The target is a bacterial DUF4258 domain-containing protein, possibly a single domain of a longer chain. The binder is a nanobody, numbered sequentially along its chain rather than by an antibody scheme.

Target sequence: MWDVTDKWGNRIELTDERWQHIIEYHWELRHSLDKVLSTVRTGRRKQSLMDPHKYTYYKDFEGLPHNYTRIVVIVKLIRNNFIITAYPIRKRR

Starting nanobody: DVQLVESGGGSVQAGGSLRLSCAASGRTSDIEVMAWFRQAPGKEREFVVAIELSNGRTSYADSVKGRFTISVDNAKDTVYLQMNSLKPEDTAVYYCAAETDDLSPDVGENYWGLGTQVTVSS

A model of the two together, with the target as the first chain:
């Protein structure tokens, strides 16, 4: 169980069960928990315009596997704030 | 950069209609979603409607379902909001917004227009 506070003061949780689910689908993140949490803590944030309680956090990193450049973390900000999922991407140049 | 310019606001009697337009310019190819939000005096800005440009999927606030319709031109540079059966509760500044995709160099930003006033009289 992890808790992280973002730049806006939201306390956001990640359970062990959720983390196991994330790495099951995105195995390349298995050694990157610190980067996932850092993305929520200090990353840029965008509100989903289709679902305004959902927010996407982004942070760029060097040294991600498979030439990935960015970690994306999807968060639900309601009453009980939590990480839904996370995954790496290759940003457009 | 994306720039958004709203137009079409004005005053109307309850039961009337208005059509808002939002013209997007700049790096519009990265836009994934366009939306309308509104803010009444003394209230927080609230969601009205959004459309995902790639597939046309829409999401409407419950308070406007059946009365408001979002549409987009073929070039995906302009979004429209047709507002029918207007109520005094719809009085607000209406803002156009755009969301870029996760791959964009501009990630972490939504873009907002300056807003257009809609006033609905009883």
């Amino acid at each position: 169980m992890w808790d992280v506070t973002d730049k806006w003061g939201n306390r956001i949780e990640l359970t062990d069960e959720r983390w196991q689910h994330i790495i099951e689908y995105h195995w390349e993140l298995r050694h990157s928990l610190d980067k996932v949490l850092s993305t929520v803590r200090t990353g840029r944030r965008k509100q989903s315009l289709m679902d305004p309680h959902k927010y996407t956090y982004y942070k760029d990193f060097e040294g991600l596997p498979h030439n990935y450049t960015r970690i994306v973390v999807i968060v639900k900000l309601i009453r009980n704030n939590f990480i839904i999922t996370a995954y790496p991407i290759r940003k457009r140049r | 950069d994306v720039q958004l310019v709203e137009s079409g606001g004005g005053s109307v009697q309850a039961g009337g209609s208005l059509r808002l337009s939002c013209a997007a310019s700049g790096r519009t190819s990265d836009i994934e979603v366009m939306a309308w939000f509104r803010q009444a005096p003394g209230k927080e800005r609230e969601f009205v409607v959004a459309i995902e440009l790639s597939n046309g999927r829409t999401s409407y606030a419950d308070s406007v379902k059946g009365r408001f319709t979002i549409s987009v031109d073929n070039a995906k540079d302009t979004v429209y909001l047709q507002m029918n059966s207007l109520k005094p509760e719809d009085t607000a500044v209406y803002y156009c917004a755009a969301e870029t995709d996760d791959l964009s160099p501009d990630v972490g930003e939504n873009y907002w227009g300056l807003g257009t006033q809609v006033t609905v009289s009883s």

The site combined strand residues of the target, including R44, K46, Q47, Y58, R70, Y87 and I89, with the loops carrying L49, M50, P52 and R92. Initially, the nanobody's CDRs and framework surrounded target L49 and M50, while its acidic side chains paired with target K46 and R92.

None of these binders was made or tested, and all structures and binding effects are computed predictions. Each mutant was compared with the parent, meaning the best design up to that point.

## Mutant 1: V33Q

V33Q was flagged as probably binding far more loosely than the parent. In CDR1, V33 had rested against target L49 and M50, whereas the mutant could not be placed reliably on the target. A longer, polar side chain presumably suited these greasy neighbours poorly.

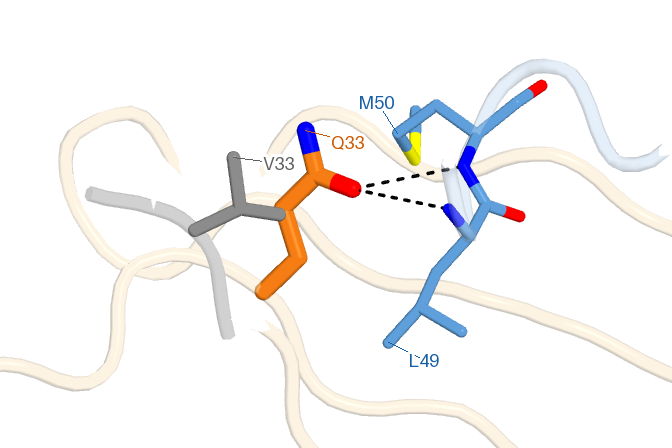
V33Q beside target L49 and M50, with the old side chain gray, the new one orange and target residues blue. In every panel, a dashed line is a polar contact in that particular model; some don't hold up in repeat predictions, and the text doesn't count them.

## Mutant 2: D106E

D106E was expected to leave binding about as it was. D106 in CDR3 had no stable partner. The longer glutamate reached target K91 and R92 and hydrogen-bonded to the R92 backbone, while binder V107 picked up target K46 and T56. These additions brought no evident benefit, and the parent was kept.

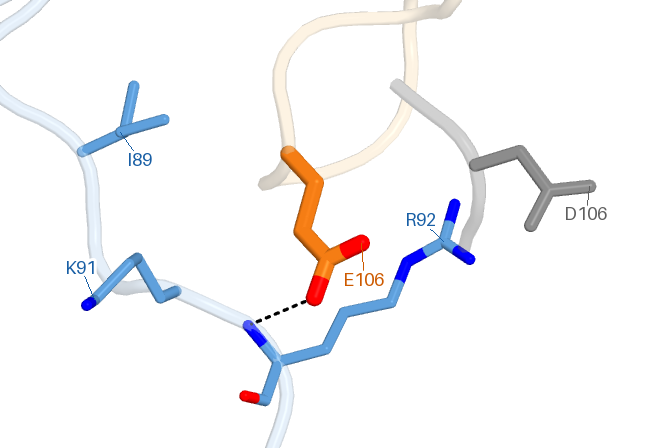
D106E near target I89, K91 and R92, with the old binder laid onto the new pose.

## Mutant 3: L103F

Where L103F was made, predicted affinity was roughly preserved. L103 in CDR3 had lain against target I89 and R92, sharing a backbone hydrogen bond with R92. The phenylalanine held no steady contact, so the contacts did not explain the tie. Leucine stayed.

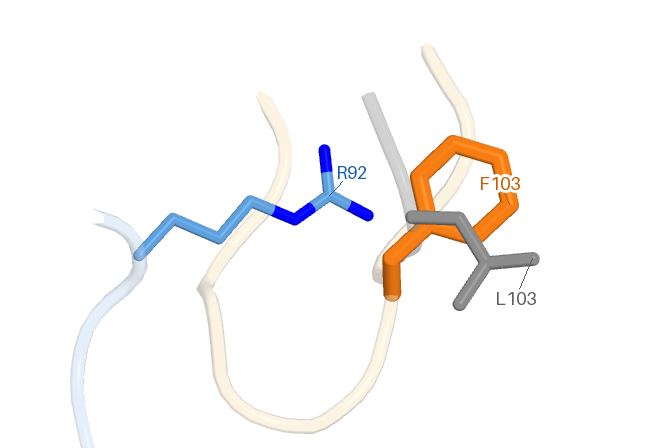
L103F near target R92, with the old binder laid onto the new pose.

## Mutant 4: A50F

Once A50F was introduced, the modelled binder held the target far more loosely. A50 in CDR2 had touched target M50, and with phenylalanine no dependable complex emerged. Although both side chains are hydrophobic, the ring probably needed more room than was available.

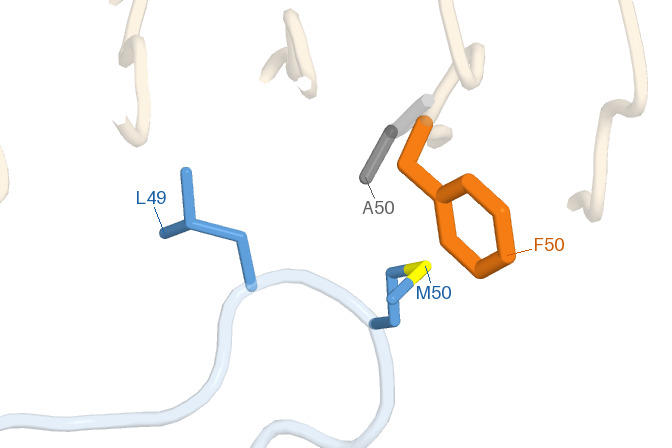
A50F beside target L49 and M50.

## Mutant 5: T100D

Under T100D, computed affinity hardly moved. The backbone of T100 in CDR3 had hydrogen-bonded to target K46. Aspartate found no lasting partner, though binder V107 gained contact with target T56. Extra negative charge earned nothing here despite the basic site, and the mutation was not kept.

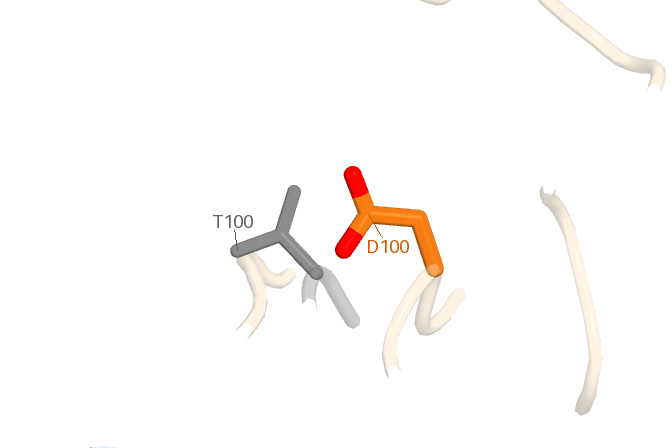
T100D, with no target residue close enough to be drawn.

## Mutant 6: N110Y

N110Y made the binder much worse in the prediction. N110 in CDR3 had nestled against target K46 and L49 and hydrogen-bonded to the target's Q47 backbone. The tyrosine mutant had no trustworthy binding mode, suggesting that a large ring could not reproduce the small amide's fit.

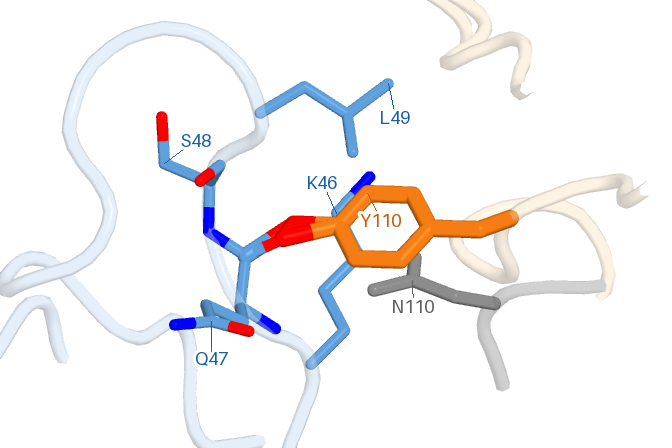
N110Y beside target K46, Q47, S48 and L49.

## Mutant 7: E99D

E99D was flagged as probably indistinguishable from the parent in affinity. The shorter acid kept this CDR3 position's salt bridge to target K46 and its contact with L49, but lost the hydrogen bond to the L49 backbone. Binder V107 also let go of target Y58. The retained charge pair may have mattered more than either loss. The parent was unchanged.

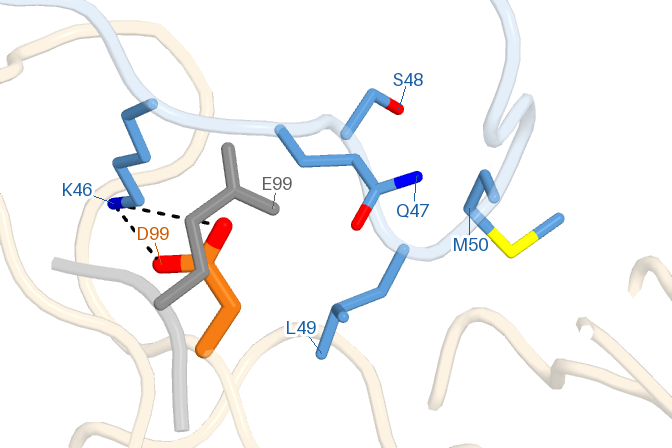
E99D beside target K46, Q47, S48, L49 and M50.

## Mutant 8: N110D

N110D was expected to weaken binding greatly. Asparagine's contacts with target K46, Q47 and L49 gave way to an uncertain pose. Aspartate is nearly the same size, so bulk could not be the whole story at this position. It cannot donate a side-chain hydrogen bond, which may have left the target's Q47 backbone without a partner.

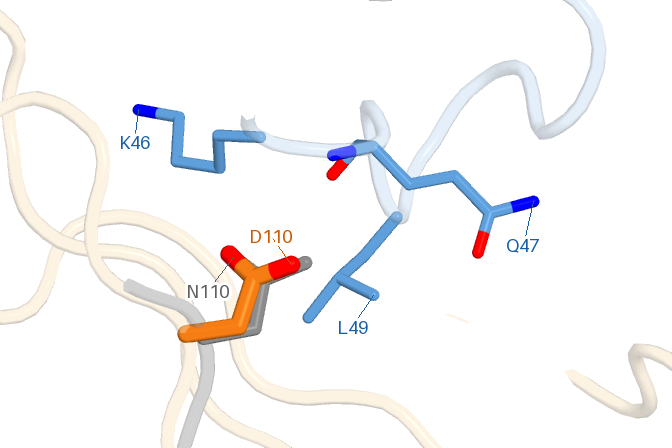
N110D near target K46, Q47 and L49, with the mutant laid onto the earlier design's pose.

## Mutant 9: N110P

With N110P, predicted affinity fell steeply. Again, no credible complex replaced the contacts with target K46, Q47 and L49. Proline both removes the amide and constrains the backbone, and either could have disturbed this end of CDR3.

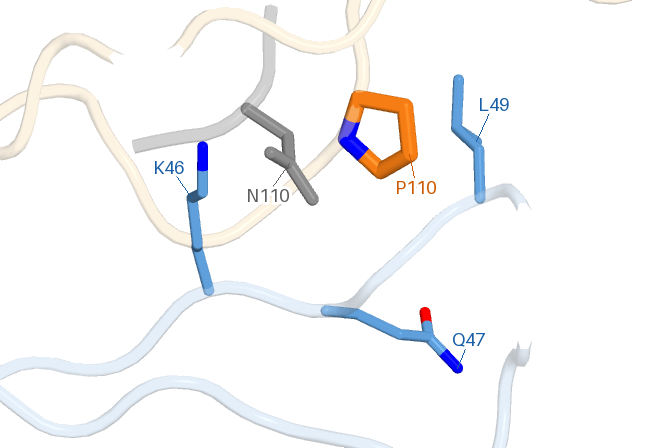
N110P beside target K46, Q47 and L49.

## Mutant 10: E52L

Once E52L was in place, the binder was predicted to hold the target much as before. Glutamate and leucine at this CDR2 position both touched target M50. A hydrophobic partner for methionine offered no clear advantage, so glutamate remained.

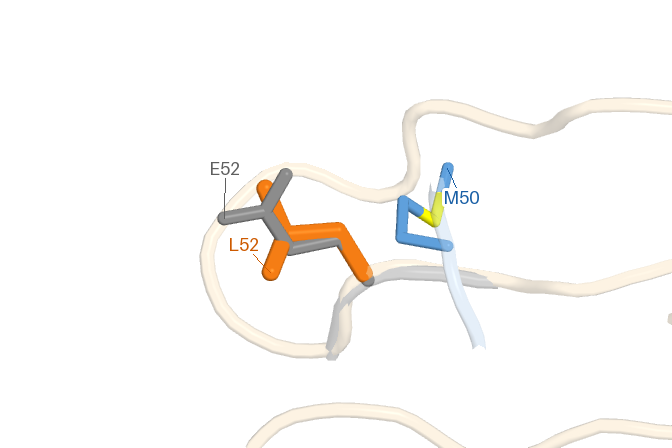
E52L beside target M50, with the old binder laid onto the new pose.

## Mutant 11: A35M

Under A35M, computed affinity dropped sharply. A35 in CDR1 had met target L49 with just a methyl group, and the mutant's placement was unreliable. Methionine probably filled space that the target's leucine needed.

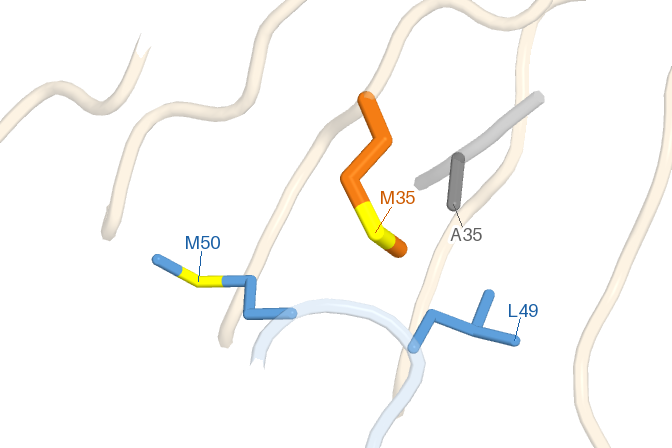
A35M beside target L49 and M50.

## Mutant 12: S59R

S59R made no appreciable difference to predicted binding. S59 in CDR2 had only grazed target M50, while arginine lay against it and hydrogen-bonded to its backbone. The cost of immobilizing a long, flexible side chain may have offset that gain. Serine was retained.

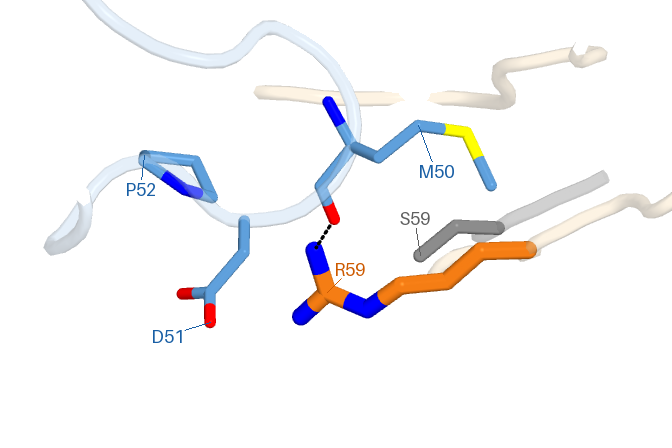
S59R beside target M50, D51 and P52.

## Mutant 13: E52I

E52I was flagged as probably binding about as tightly as the parent. Isoleucine preserved the contact with target M50, as leucine had, and was likewise not kept. With an acid and both aliphatic side chains faring alike, this position appeared tolerant.

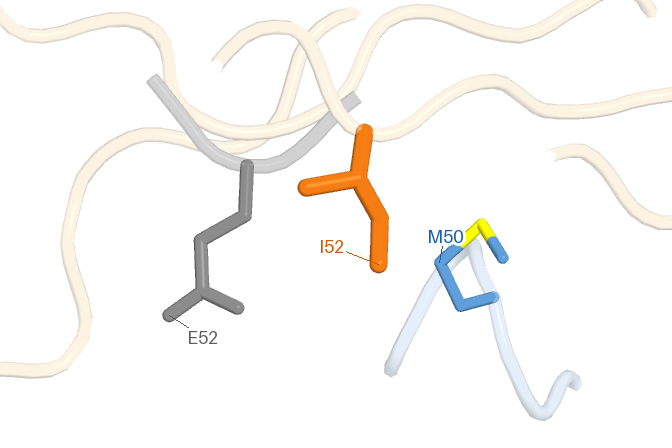
E52I beside target M50.

## Mutant 14: A97W

A97W was expected to weaken binding severely. A97, at the base of CDR3, had bordered target L49, and tryptophan left the complex poorly defined. As with binder A35, the alanine's value probably lay in leaving room for that leucine.

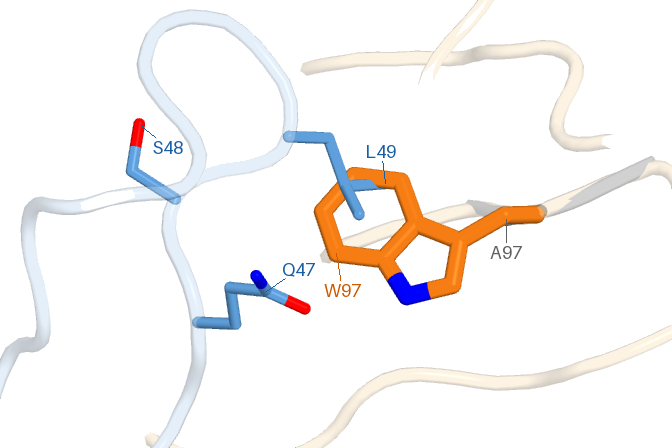
A97W near target Q47, S48 and L49, with the mutant laid onto the earlier design's pose.

## Mutant 15: A50E

Where A50E was made, modelled affinity plunged. Alanine had contacted target M50, but glutamate yielded no convincing arrangement. Burying a charge may have added a penalty, although the similar result with phenylalanine pointed to size as the shared problem.

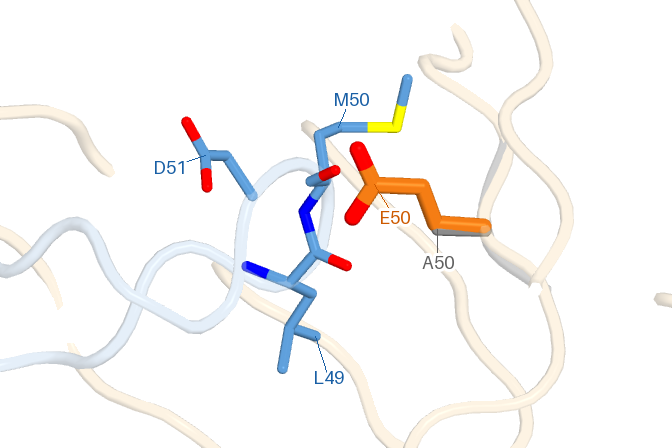
A50E near target L49, M50 and D51, with the mutant laid onto the earlier design's pose.

## Mutant 16: V107G

Once V107G was introduced, the binder was predicted to grip the target more tightly. V107 in CDR3 had leaned on target Y58 and hydrogen-bonded through its backbone to target R44. Glycine only brushed target Y58 and R70, but its neighbours engaged: the binder's P105 backbone bonded to target R70, and its D106 backbone took over R44. Binder N110 also traded side-chain contact with target L49 for Q47.

Glycine permits backbone angles that valine resists, which plausibly let the loop settle against the target's arginines. This mutant became the parent.

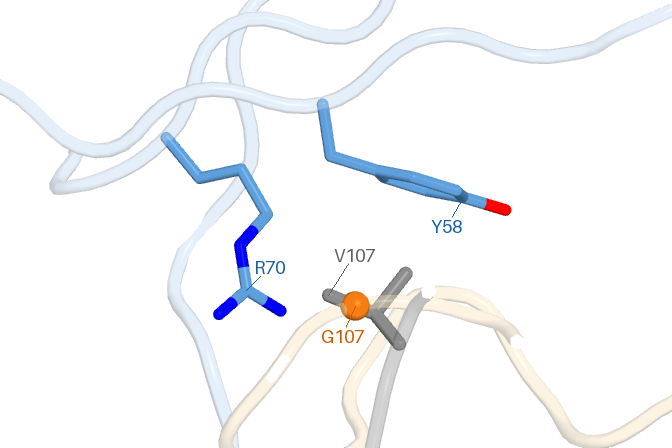
V107G near target Y58 and R70.

## Mutant 17: L103F

Under L103F, now added to the V107G parent, computed affinity moved upward. This time phenylalanine kept leucine's contacts with target I89 and R92, including the backbone hydrogen bond. Its broader face may have covered the isoleucine and the arginine's long side chain better.

The same mutation had been neutral with valine at binder position 107, so its benefit seemed to depend on the rearranged loop. V107G+L103F became the parent.

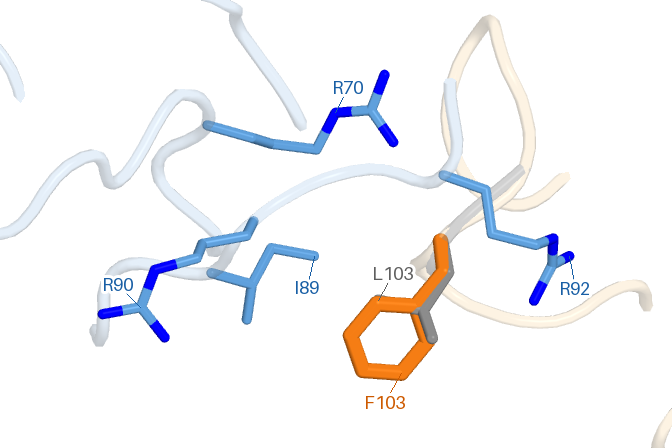
L103F beside target R70, I89, R90 and R92.

## Mutant 18: N110Q

N110Q made predicted binding far worse. Glutamine kept the hydrogen bond to the target's Q47 backbone and the contact with K46, but leaned on L49 instead of Q47, and the pose shifted. Binder E52 gained target M50, and binder P105 gained target Y87 and I89. However, the salt bridges from binder D30 to target R92 and from binder E99 to target K46 were lost.

An amide alone was thus not enough. Taken with tyrosine, aspartate and proline, this suggested that the position needed both asparagine's chemistry and its length.

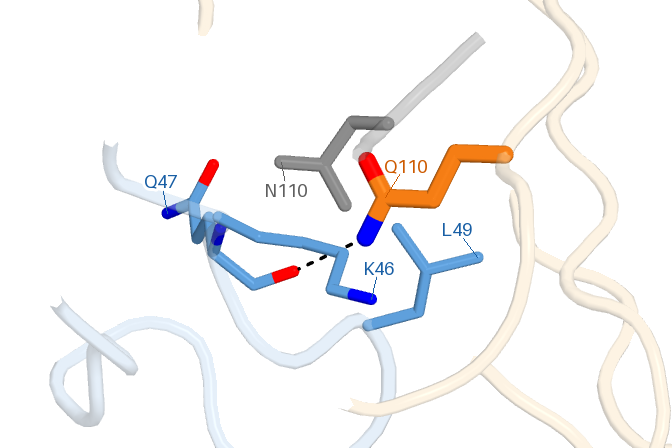
N110Q beside target K46, Q47 and L49.

## What the target wants

The best design was V107G+L103F. It was predicted to bind far better than the starting nanobody, with moderate confidence in the modelled interface.

Final nanobody: DVQLVESGGGSVQAGGSLRLSCAASGRTSDIEVMAWFRQAPGKEREFVVAIELSNGRTSYADSVKGRFTISVDNAKDTVYLQMNSLKPEDTAVYYCAAETDDFSPDGGENYWGLGTQVTVSS

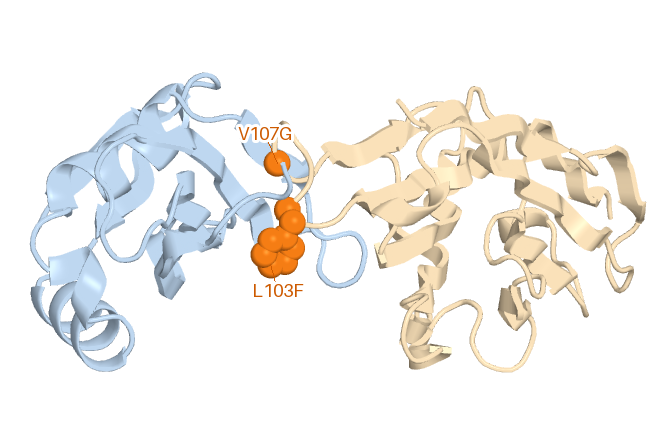
The whole final complex, with the target pale blue, the binder pale orange and the side chains that differ from the start as orange spheres.

The predictions favored a roomy hydrophobic cradle for target L49 and M50, made of binder V33, A35, A50 and A97 together with framework F37, while framework F47 met target P52. Larger side chains at 33, 35, 50 or 97, whether polar or greasy, are best avoided.

Around that cradle, the modelled interface matched the target's basic residues with acids. Binder D30 and D101 paired with target R92, E99 and D102 with target K46, and E109 with target R44. Binder D102 also hydrogen-bonded to target Y58 and Y87. Of these acids only E99 was mutated, and it tolerated shortening. The changes tried at binder positions 52, 59, 100 and 106 offered little, even when they added contacts.

In CDR3, the predictions favored keeping asparagine at 110, against the target's Q47 backbone. They favored glycine at 107, with the neighbouring backbone bonded to target R44 and R70, and, with that glycine in place, phenylalanine at 103 against target I89 and R92.